# Fitting an antibody to the helical face of NT01EI_1570

How does an antibody grip a surface that is both charged and greasy? This site on the bacterial UPF0303 protein NT01EI_1570 is mostly helical, with arginines and glutamates interspersed among hydrophobic side chains. Covering it means taking water away from both.

The target sequence: MSSEEALARLAAEEQQLQFTLFNPDTAWQLGCALRQEAGRRGLHVTIDIQFAGQTLFHCAMPGTSPDNAEWIRRKRNVVLRFQRSSYAMGMRLTLRNTTLEAFYGLDPADYASQGGSFPLRIVNCGCVGAISVSGAPQLDDHLLVSEVIARFLGINQ

The starting antibody Fv: VH: EVKLQQSGAELVKPGASVKLSCTASGFTFTVVILHWVKQRPGQGLEWIGRIRAPLEYTKYDPKFQGKATITVDMYSNIAYLRLTSLTSEDTAVYYCGRTGLNAPSALWGAGTTVTVSS VL: DIELTQSPSSVPVTLGESVSISCRSSTSLEKLFGLIFLYWFLQRPGQSPQLLIYYVSNRKSGVSDRFSGSGSGTDFTLRISRVEAGDFGVYYCLQDDGWHLTFGSGTKLEIK

Folding the sequences together gives this model.
């Protein structure tokens, strides 16, 4: 599978994983499920859900540190700027053989293109926030978030 | 109609490899998890592994690590199970399936019989 | 790892009788989004598994109301009322834990 194909597959997934309703109760259910599923997978992560600039959920599992919250902030900034998952953005940069700093002039202190932040999309509204984790290898962070979102949407839509 | 169409029966010799296919109709592998399951004659169902198609991220039961390889071709909408170093223990019916993670109902193929015979 | 043990392994049943099939988990099954991801399937002779019940107690569309599922924690039950000829085969419970699938040992329902 080529990098171009992988990037296209991620874009298709991100377009399909949209909420019809998102409020603080949704964020609570999703955040609790992320914590539980992380534990089931043997992962230790910090979890954050931000909607329109407001943090609706934040939880640090044992074994994480304040550095994980900083990673979340930097990954979320990529999602909010590019309206793509931080994992997909990292793949785009690899394909272009460049960095956020070199290609976009973005400060690495404020932007990270590692997986684990996923666009919070509402049908007909676009990307209005981010659902993020930090503390595992970047693919594991990304899969945790995307799979829990997919499970939530499969139950509720 | 939504279904999984599996390839036909295989008769293979010990030591050989085989590649089974599972074609999706009425949906794509974009957001689903596809599983492969083994059933030896007169036995129960055994989970082989799964694939999450967008990144081809796979997980295998430890018994099948090194034995089984799961791949997907999203252009043709076909998932594959490759089995290597075949023995009589690999004689079984193999099912592909989509569980209810992204849908309330599971969907299974009709199965592919693999017979390993010298 | 979770193990699912079904009992009985086989049960002979006369048409029109009611029967219950048990699925016991080695560990308590946790809820996710208020649901337990436990399923029941029927495999008729020569056929692939057919979904009957999802999330412990929800019948798949088209499945007769003669089938009902219940349970929590470690103990789950499939009840079949007024058994018909099409109900014979092997019943499996299945648990999806987000990493892998775990199948029950199977219960064969056969004509008495």
């Amino acid at each position: 599978m080529s990098s171009e194909e992988a990037l296209a597959r991620l874009a298709a997934e991100e377009q399909q994983l949209q909420f019809t309703l998102f409020n603080p109760d949704t964020a609570w259910q999703l955040g609790c499920a992320l914590r539980q599923e992380a534990g089931r997978r043997g992962l230790h992560v910090t979890i954050d859900i931000q909607f329109a600039g407001q943090t609706l959920f934040h939880c640090a599992m044992p074994g994480t540190s304040p550095d994980n919250a900083e990673w979340i902030r930097r990954k979320r900034n990529v999602v909010l700027r590019f309206q793509r998952s931080s994992y997909a953005m990292g793949m785009r940069l690899t394909l272009r053989n460049t960095t956020l700093e070199a290609f976009y002039g973005l400060d690495p202190a404020d932007y990270a293109s590692q997986g684990g932040s996923f666009p919070l999309r509402i049908v007909n509204c676009g990307c209005v926030g981010a659902i993020s984790v930090s503390g595992a290898p970047q693919l594991d962070d990304h899969l945790l978030v995307s799979e829990v979102i997919a499970r939530f949407l499969g139950i509720n839509q | 109609e939504v279904k999984l169409q599996q390839s036909g029966a295989e008769l293979v010799k010990p030591g050989a490899s085989v590649k089974l296919s599972c074609t999706a109709s009425g949906f794509t592998f974009t957001v689903v998890i596809l599983h492969w399951v083994k059933q030896r004659p007169g036995q129960g169902l055994e989970w082989i592994g799964r694939i999450r198609a967008p990144l081809e991220y796979t997980k295998y039961d430890p018994k099948f690590q090194g034995k089984a390889t799961i791949t997907v071709d999203m252009y043709s909408n076909i998932a594959y199970l490759r089995l290597t170093s075949l023995t009589s223990e690999d004689t079984a019916v193999y099912y592909c399936g989509r569980t209810g993670l992204n849908a309330p109902s599971a969907l299974w193929g009709a199965g592919t019989t693999v017979t390993v015979s010298s | 790892d979770i193990e699912l043990t079904q009992s009985p392994s086989s049960v002979p049943v006369t048409l029109g009788e009611s029967v219950s099939i048990s699925c016991r988990s080695s560990t308590s099954l946790e809820k996710l989004f208020g649901l337990i991801f436990l399923y029941w399937f029927l495999q008729r002779p020569g056929q692939s598994p057919q979904l009957l019940i999802y999330y412990v107690s929800n019948r798949k569309s088209g499945v007769s109301d003669r089938f009902s599922g219940s349970g929590s924690g470690t103990d789950f039950t499939l009840r079949i009322s007024r058994v018909e000829a099409g109900d014979f085969g092997v019943y499996y419970c299945l648990q999806d834990d987000g990493w892998h699938l775990t199948f029950g040992s199977g219960t064969k329902l056969e004509i008495k």

All structures and binding changes here are computed, with outcomes reflecting how a structure prediction model rates each interface. Antibody residues carry H: or L: for the heavy or light chain, while target residues have no prefix. Numbering is sequential along each chain. Each mutant is built on, and compared with, the best design so far, called the incumbent.

## 1. What does H:V31Y/H:Y57G do?

Computed binding goes down sharply. In the incumbent, H:V31 sits against E13, Q16 and L17, and H:Y57 rests on L143. Crowding at the first site or a gap at the second could be responsible, but the mutant cannot be placed reliably enough to tell.

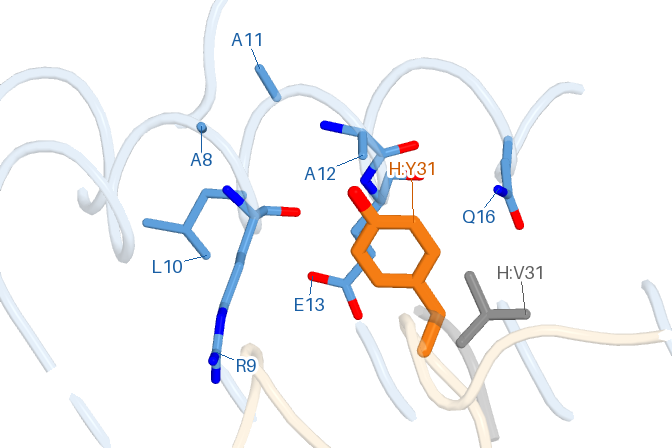
H:V31Y overlaid on the incumbent's pose near A12, E13 and Q16, with the old side chain gray, the new one orange and target residues blue. Only one of the repeated predictions is pictured each time, with dashes for its possible hydrogen bonds; some don't hold up in repeat predictions, and the text doesn't count them.

## 2. How does H:L55E/L:L32V/L:Y55G fare?

It is expected to be a much weaker binder. H:E55 keeps leucine's contacts with L10 and Y87 and hydrogen-bonds to H142, but brings negative charge close to E13. L:V32 loses the packing on A33 and R151, while L:Y55 was only grazing I155. Repulsion and lost packing may both contribute.

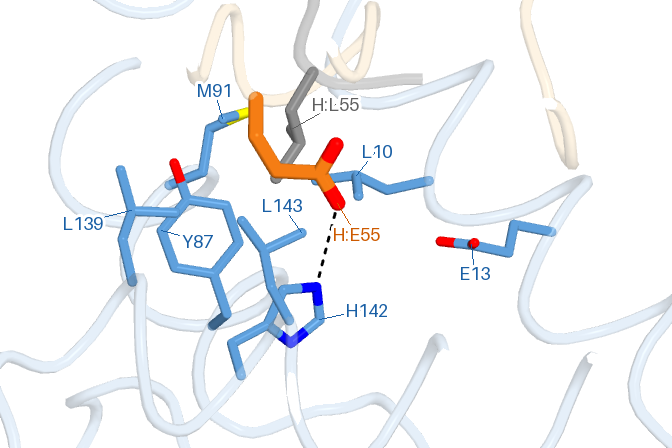
H:L55E among L10, E13, Y87, L139, H142 and L143.

## 3. What about H:P54Y/H:Y57M/L:W99T?

These mutations are predicted to destabilize the complex severely. They alter the side chains lying against R9 and E13 (H:P54), L143 (H:Y57), and R40 and R41 (L:W99). With no dependable model of the mutant complex, the cause stays open.

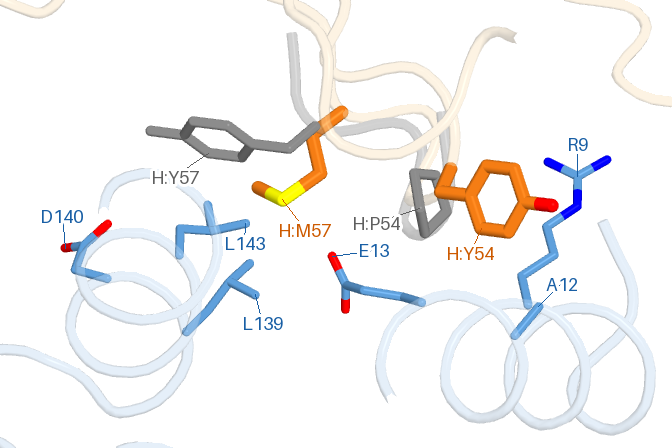
H:P54Y/H:Y57M with R9, E13, L139, D140 and L143.

## 4. Where does H:L55V/L:L32V/L:W99D lead?

Computed binding goes down. H:V55 trades L10 and Y87 for L139, and L:V32 only brushes A33 and R151. L:D99 gives up tryptophan's packing on R40 and R41 without forming a salt bridge. All three side chains shrink, so lost surface contact is a likely cause.

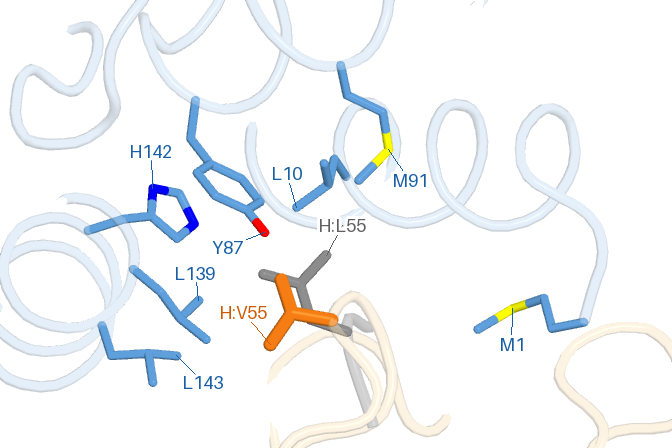
H:L55V near L10, Y87 and L139.

## 5. What happens with H:E56D/H:N102G?

Computed binding goes up, and this mutant becomes the incumbent. The shorter H:D56 still touches M1 and forms a salt bridge with R9, while H:G102, like the asparagine, only skims G154. These unchanged contacts do not explain the gain.

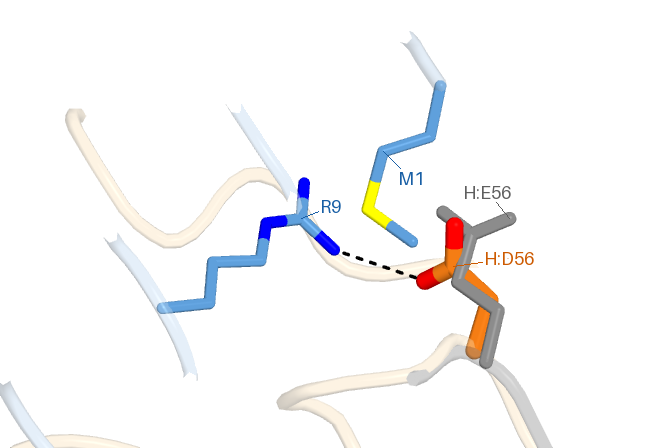
H:E56D beside M1 and R9.

## 6. How does L:K31P compare?

Computed binding holds about steady, so the incumbent keeps its lysine. This position hydrogen-bonds to Q36 through its backbone, and proline preserves that bond, which may be why the swap is tolerated.

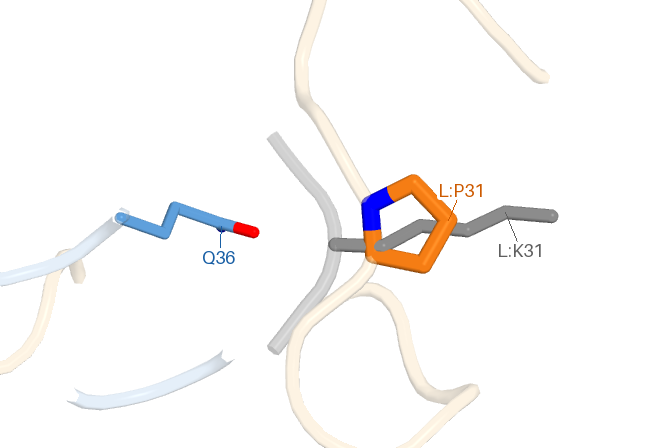
L:K31P next to Q36.

## 7. What is the effect of H:T30S?

The mutant is expected to be a weaker binder. H:T30 nestles against A12 and E13, whereas serine hydrogen-bonds to Q16 instead. Removing threonine's methyl group apparently costs more here than the new bond returns.

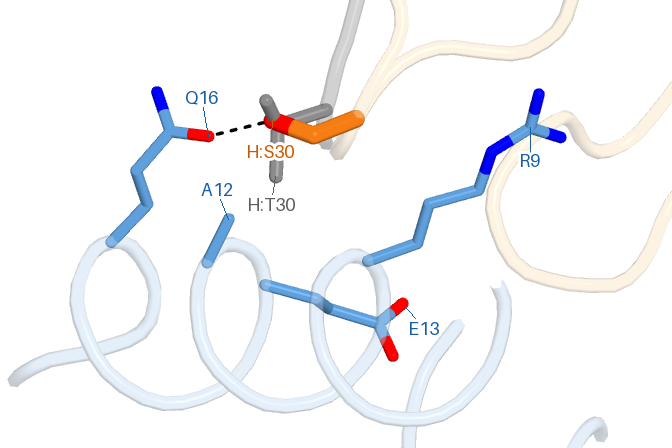
H:T30S with A12, E13 and Q16.

## 8. What comes of L:L32Y/L:F37Y/L:G98D?

Computed binding goes down steeply. L:Y32 leaves A33 and R151 for Q36 and R40, while L:Y37 stays on R151 and I155. L:D98 forms salt bridges with R40 and R41 but also approaches E37 and E147. On such a mixed surface, neighboring like charges may cancel the benefit of a salt bridge.

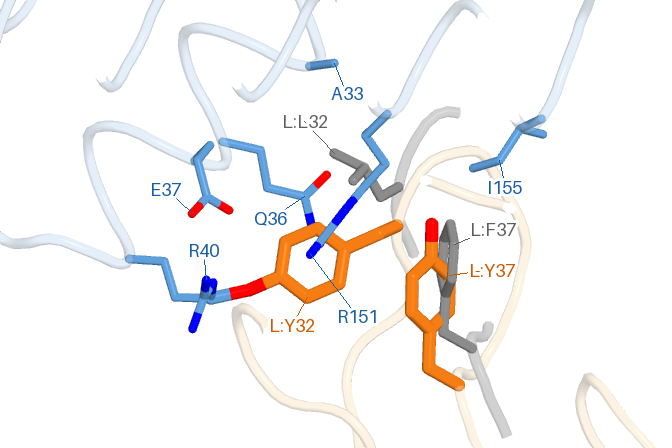
L:L32Y/L:F37Y around A33, Q36, R40, R151 and I155.

## 9. What does H:P54I change?

It is predicted to stabilize the complex and is carried forward. Isoleucine keeps proline's contacts with R9 and E13 and also reaches L10. Nearby, H:R52 picks up L143 and H:L55 picks up L139, suggesting that the loop settles more snugly onto the target's leucines.

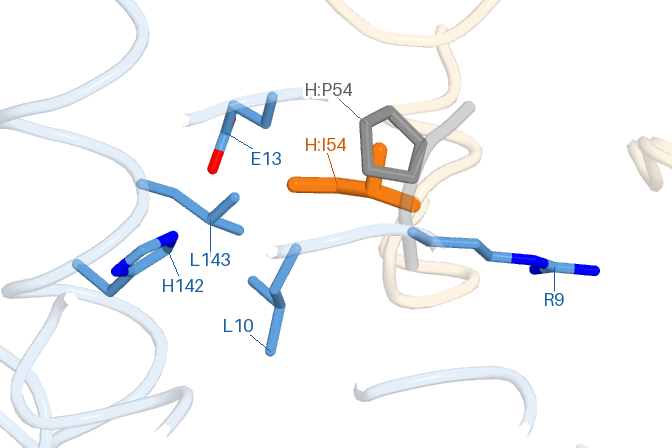
H:P54I alongside R9, L10 and E13.

## 10. How does H:R52Y/H:Y57H/L:L32M turn out?

It is expected to be a stronger binder, and all three mutations join the incumbent. H:Y52 gives up arginine's salt bridges to E13 and E147, but hydrogen-bonds to E13 and lies against E13, L143 and E147. H:H57 keeps L143 while losing L139 and D140, and L:M32 retains A33 and R151. Aromatic packing may compensate for the lost charge pairs, though no mutation can be credited individually.

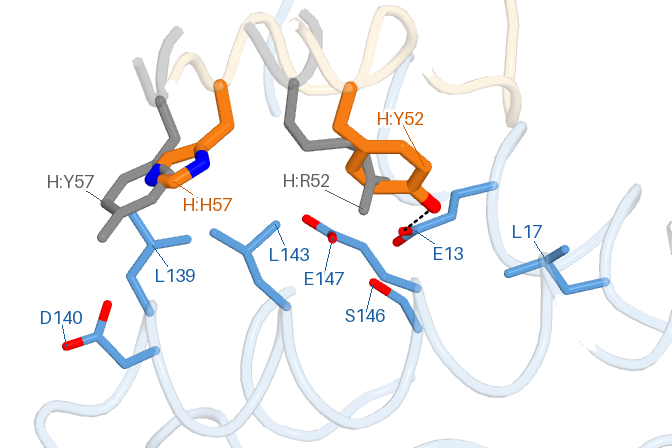
H:R52Y/H:Y57H with E13, D140, L143, S146 and E147.

## 11. What follows from H:V31K/H:G100V/L:F33M?

The combination is predicted to destabilize the complex greatly. H:K31 keeps Q16 but loses E13 and L17, and H:V100 finds no lasting partner. L:F33 spans Q29, L30, A33, R151, F152 and I155, whereas methionine misses Q29 and L30. The salt bridge from H:R50 to E147 also disappears, so several losses may add up.

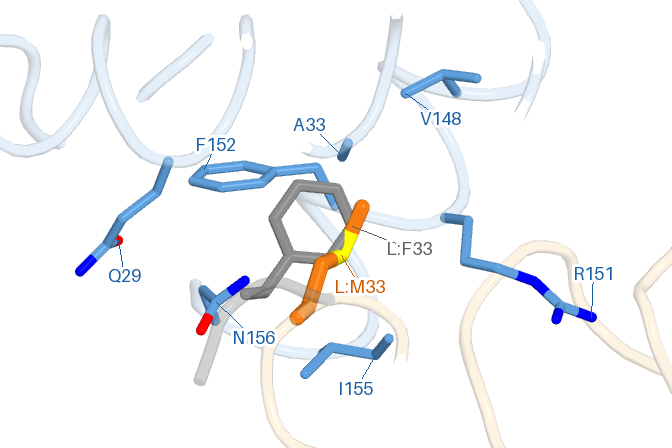
L:F33M amid Q29, A33, R151, F152 and I155.

## 12. And H:Y52E/H:L101I?

Computed binding goes down a long way. The incumbent has H:Y52 against E13 and E147, and H:L101 against G154. A glutamate facing those acids would probably be repelled, but the mutant's placement is too uncertain to confirm this.

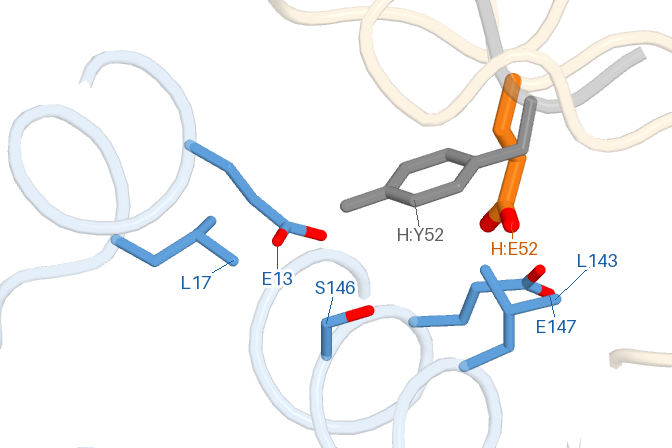
H:Y52E superimposed on the incumbent's pose near E13, L143 and E147.

## 13. What does H:Y52H/H:I54E/L:G98Y bring?

A far weaker binder is expected. H:H52 lacks tyrosine's hydrogen bond to E13, and H:E54 puts a negative charge beside that same glutamate. L:Y98 leans on R151, which glycine hardly reached. The antibody also shifts on the target, making the effects hard to separate.

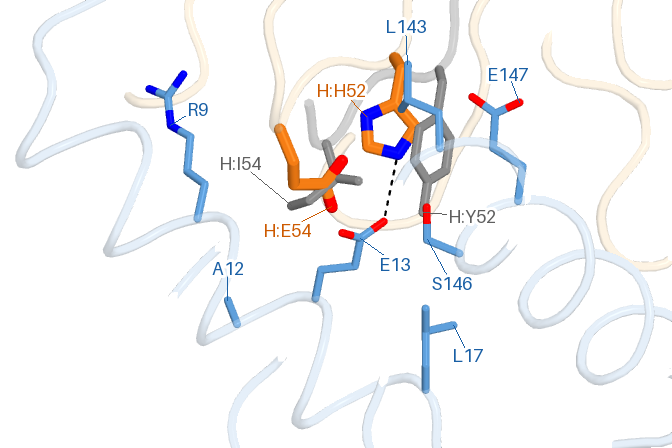
H:Y52H/H:I54E near R9, E13, L143 and E147.

## 14. How about L:F33I/L:G98P?

Computed binding goes down markedly. L:I33 loses phenylalanine's whole patch and merely grazes Q36, while its loop neighbors lose their hydrogen bonds to Q36. L:P98 gains packing on R40 and R41. A plausible reading is that a short, branched side chain cannot replace the broad ring.

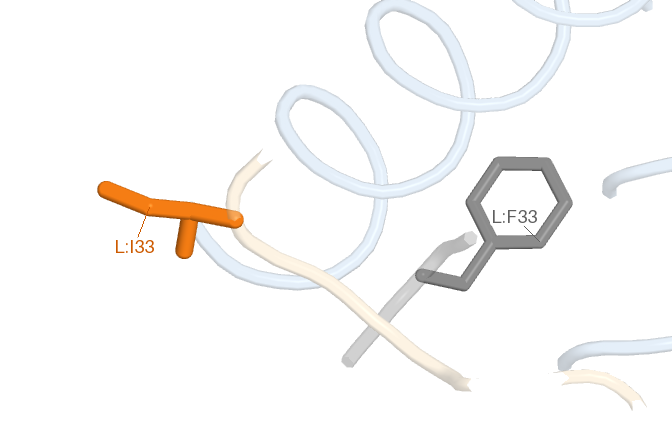
L:F33I with the old binder laid onto the new pose, and no target residue close enough to draw.

## 15. What results from H:T30S/H:I54K?

The pair is predicted to destabilize the complex strongly. In this incumbent, H:T30 hydrogen-bonds to Q16, and H:I54 rests on R9 and E13. The mutant has no trustworthy pose, but H:T30S was unfavorable alone, and lysine may be a poor neighbor for R9.

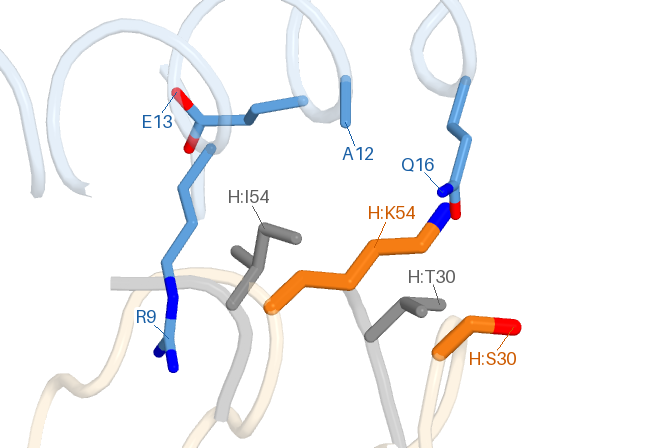
H:T30S/H:I54K overlaid on the incumbent's pose beside R9, A12, E13 and Q16.

## 16. What does L:D96R do?

The mutant is expected to be a much weaker binder. L:D96 holds R151 through a salt bridge and a backbone hydrogen bond. Reversing its charge probably turns attraction into repulsion, although the new contacts cannot be modelled with confidence.

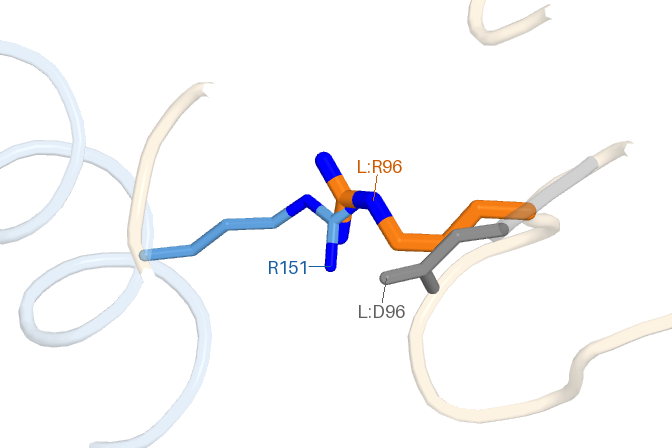
L:D96R superimposed on the incumbent's pose next to R151.

## What this target wants

The best design is mutant 10, which carries H:R52Y/H:P54I/H:E56D/H:Y57H/H:N102G/L:L32M relative to the start. Its interface is confidently modelled, and its computed binding is far stronger than the starting antibody's.

Its sequence: VH: EVKLQQSGAELVKPGASVKLSCTASGFTFTVVILHWVKQRPGQGLEWIGRIYAILDHTKYDPKFQGKATITVDMYSNIAYLRLTSLTSEDTAVYYCGRTGLGAPSALWGAGTTVTVSS VL: DIELTQSPSSVPVTLGESVSISCRSSTSLEKMFGLIFLYWFLQRPGQSPQLLIYYVSNRKSGVSDRFSGSGSGTDFTLRISRVEAGDFGVYYCLQDDGWHLTFGSGTKLEIK

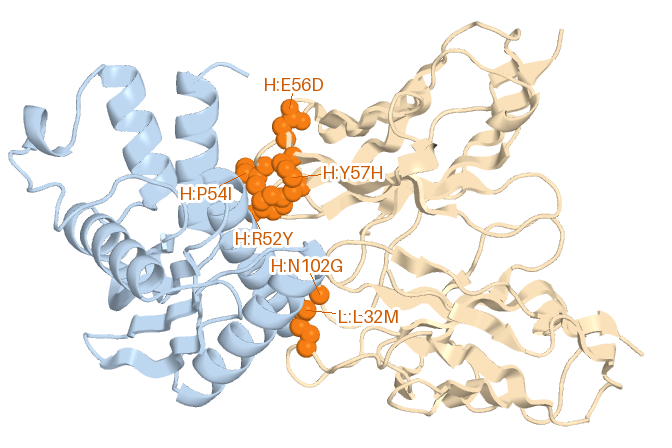
The final complex, with the target pale blue, the antibody pale orange and side chains that differ from the start as orange spheres.

On the heavy chain, the predictions favor hydrophobic side chains at H:I54 and H:L55 over R9, L10 and E13, with compact H:T30 and H:V31 near Q16. H:Y52 offers both a ring and a hydrogen bond to E13, and joins H:H57 in covering L143.

On the light chain, they favor an aromatic L:F33 bridging the helices that carry A33 and R151, supported by leucine or methionine at L:32 and by L:W99 against R41. Complementary charges remain where L:D96 meets R151 and H:R50 meets E147.

The predictions disfavor acids near E13, a positive charge at L:96, serine at H:30, and smaller side chains at L:32, L:33 or L:99. Apart from L:96 and H:30, these warnings come from combined mutations and are less certain. Before adding a charge against this surface, check every neighbor it will meet.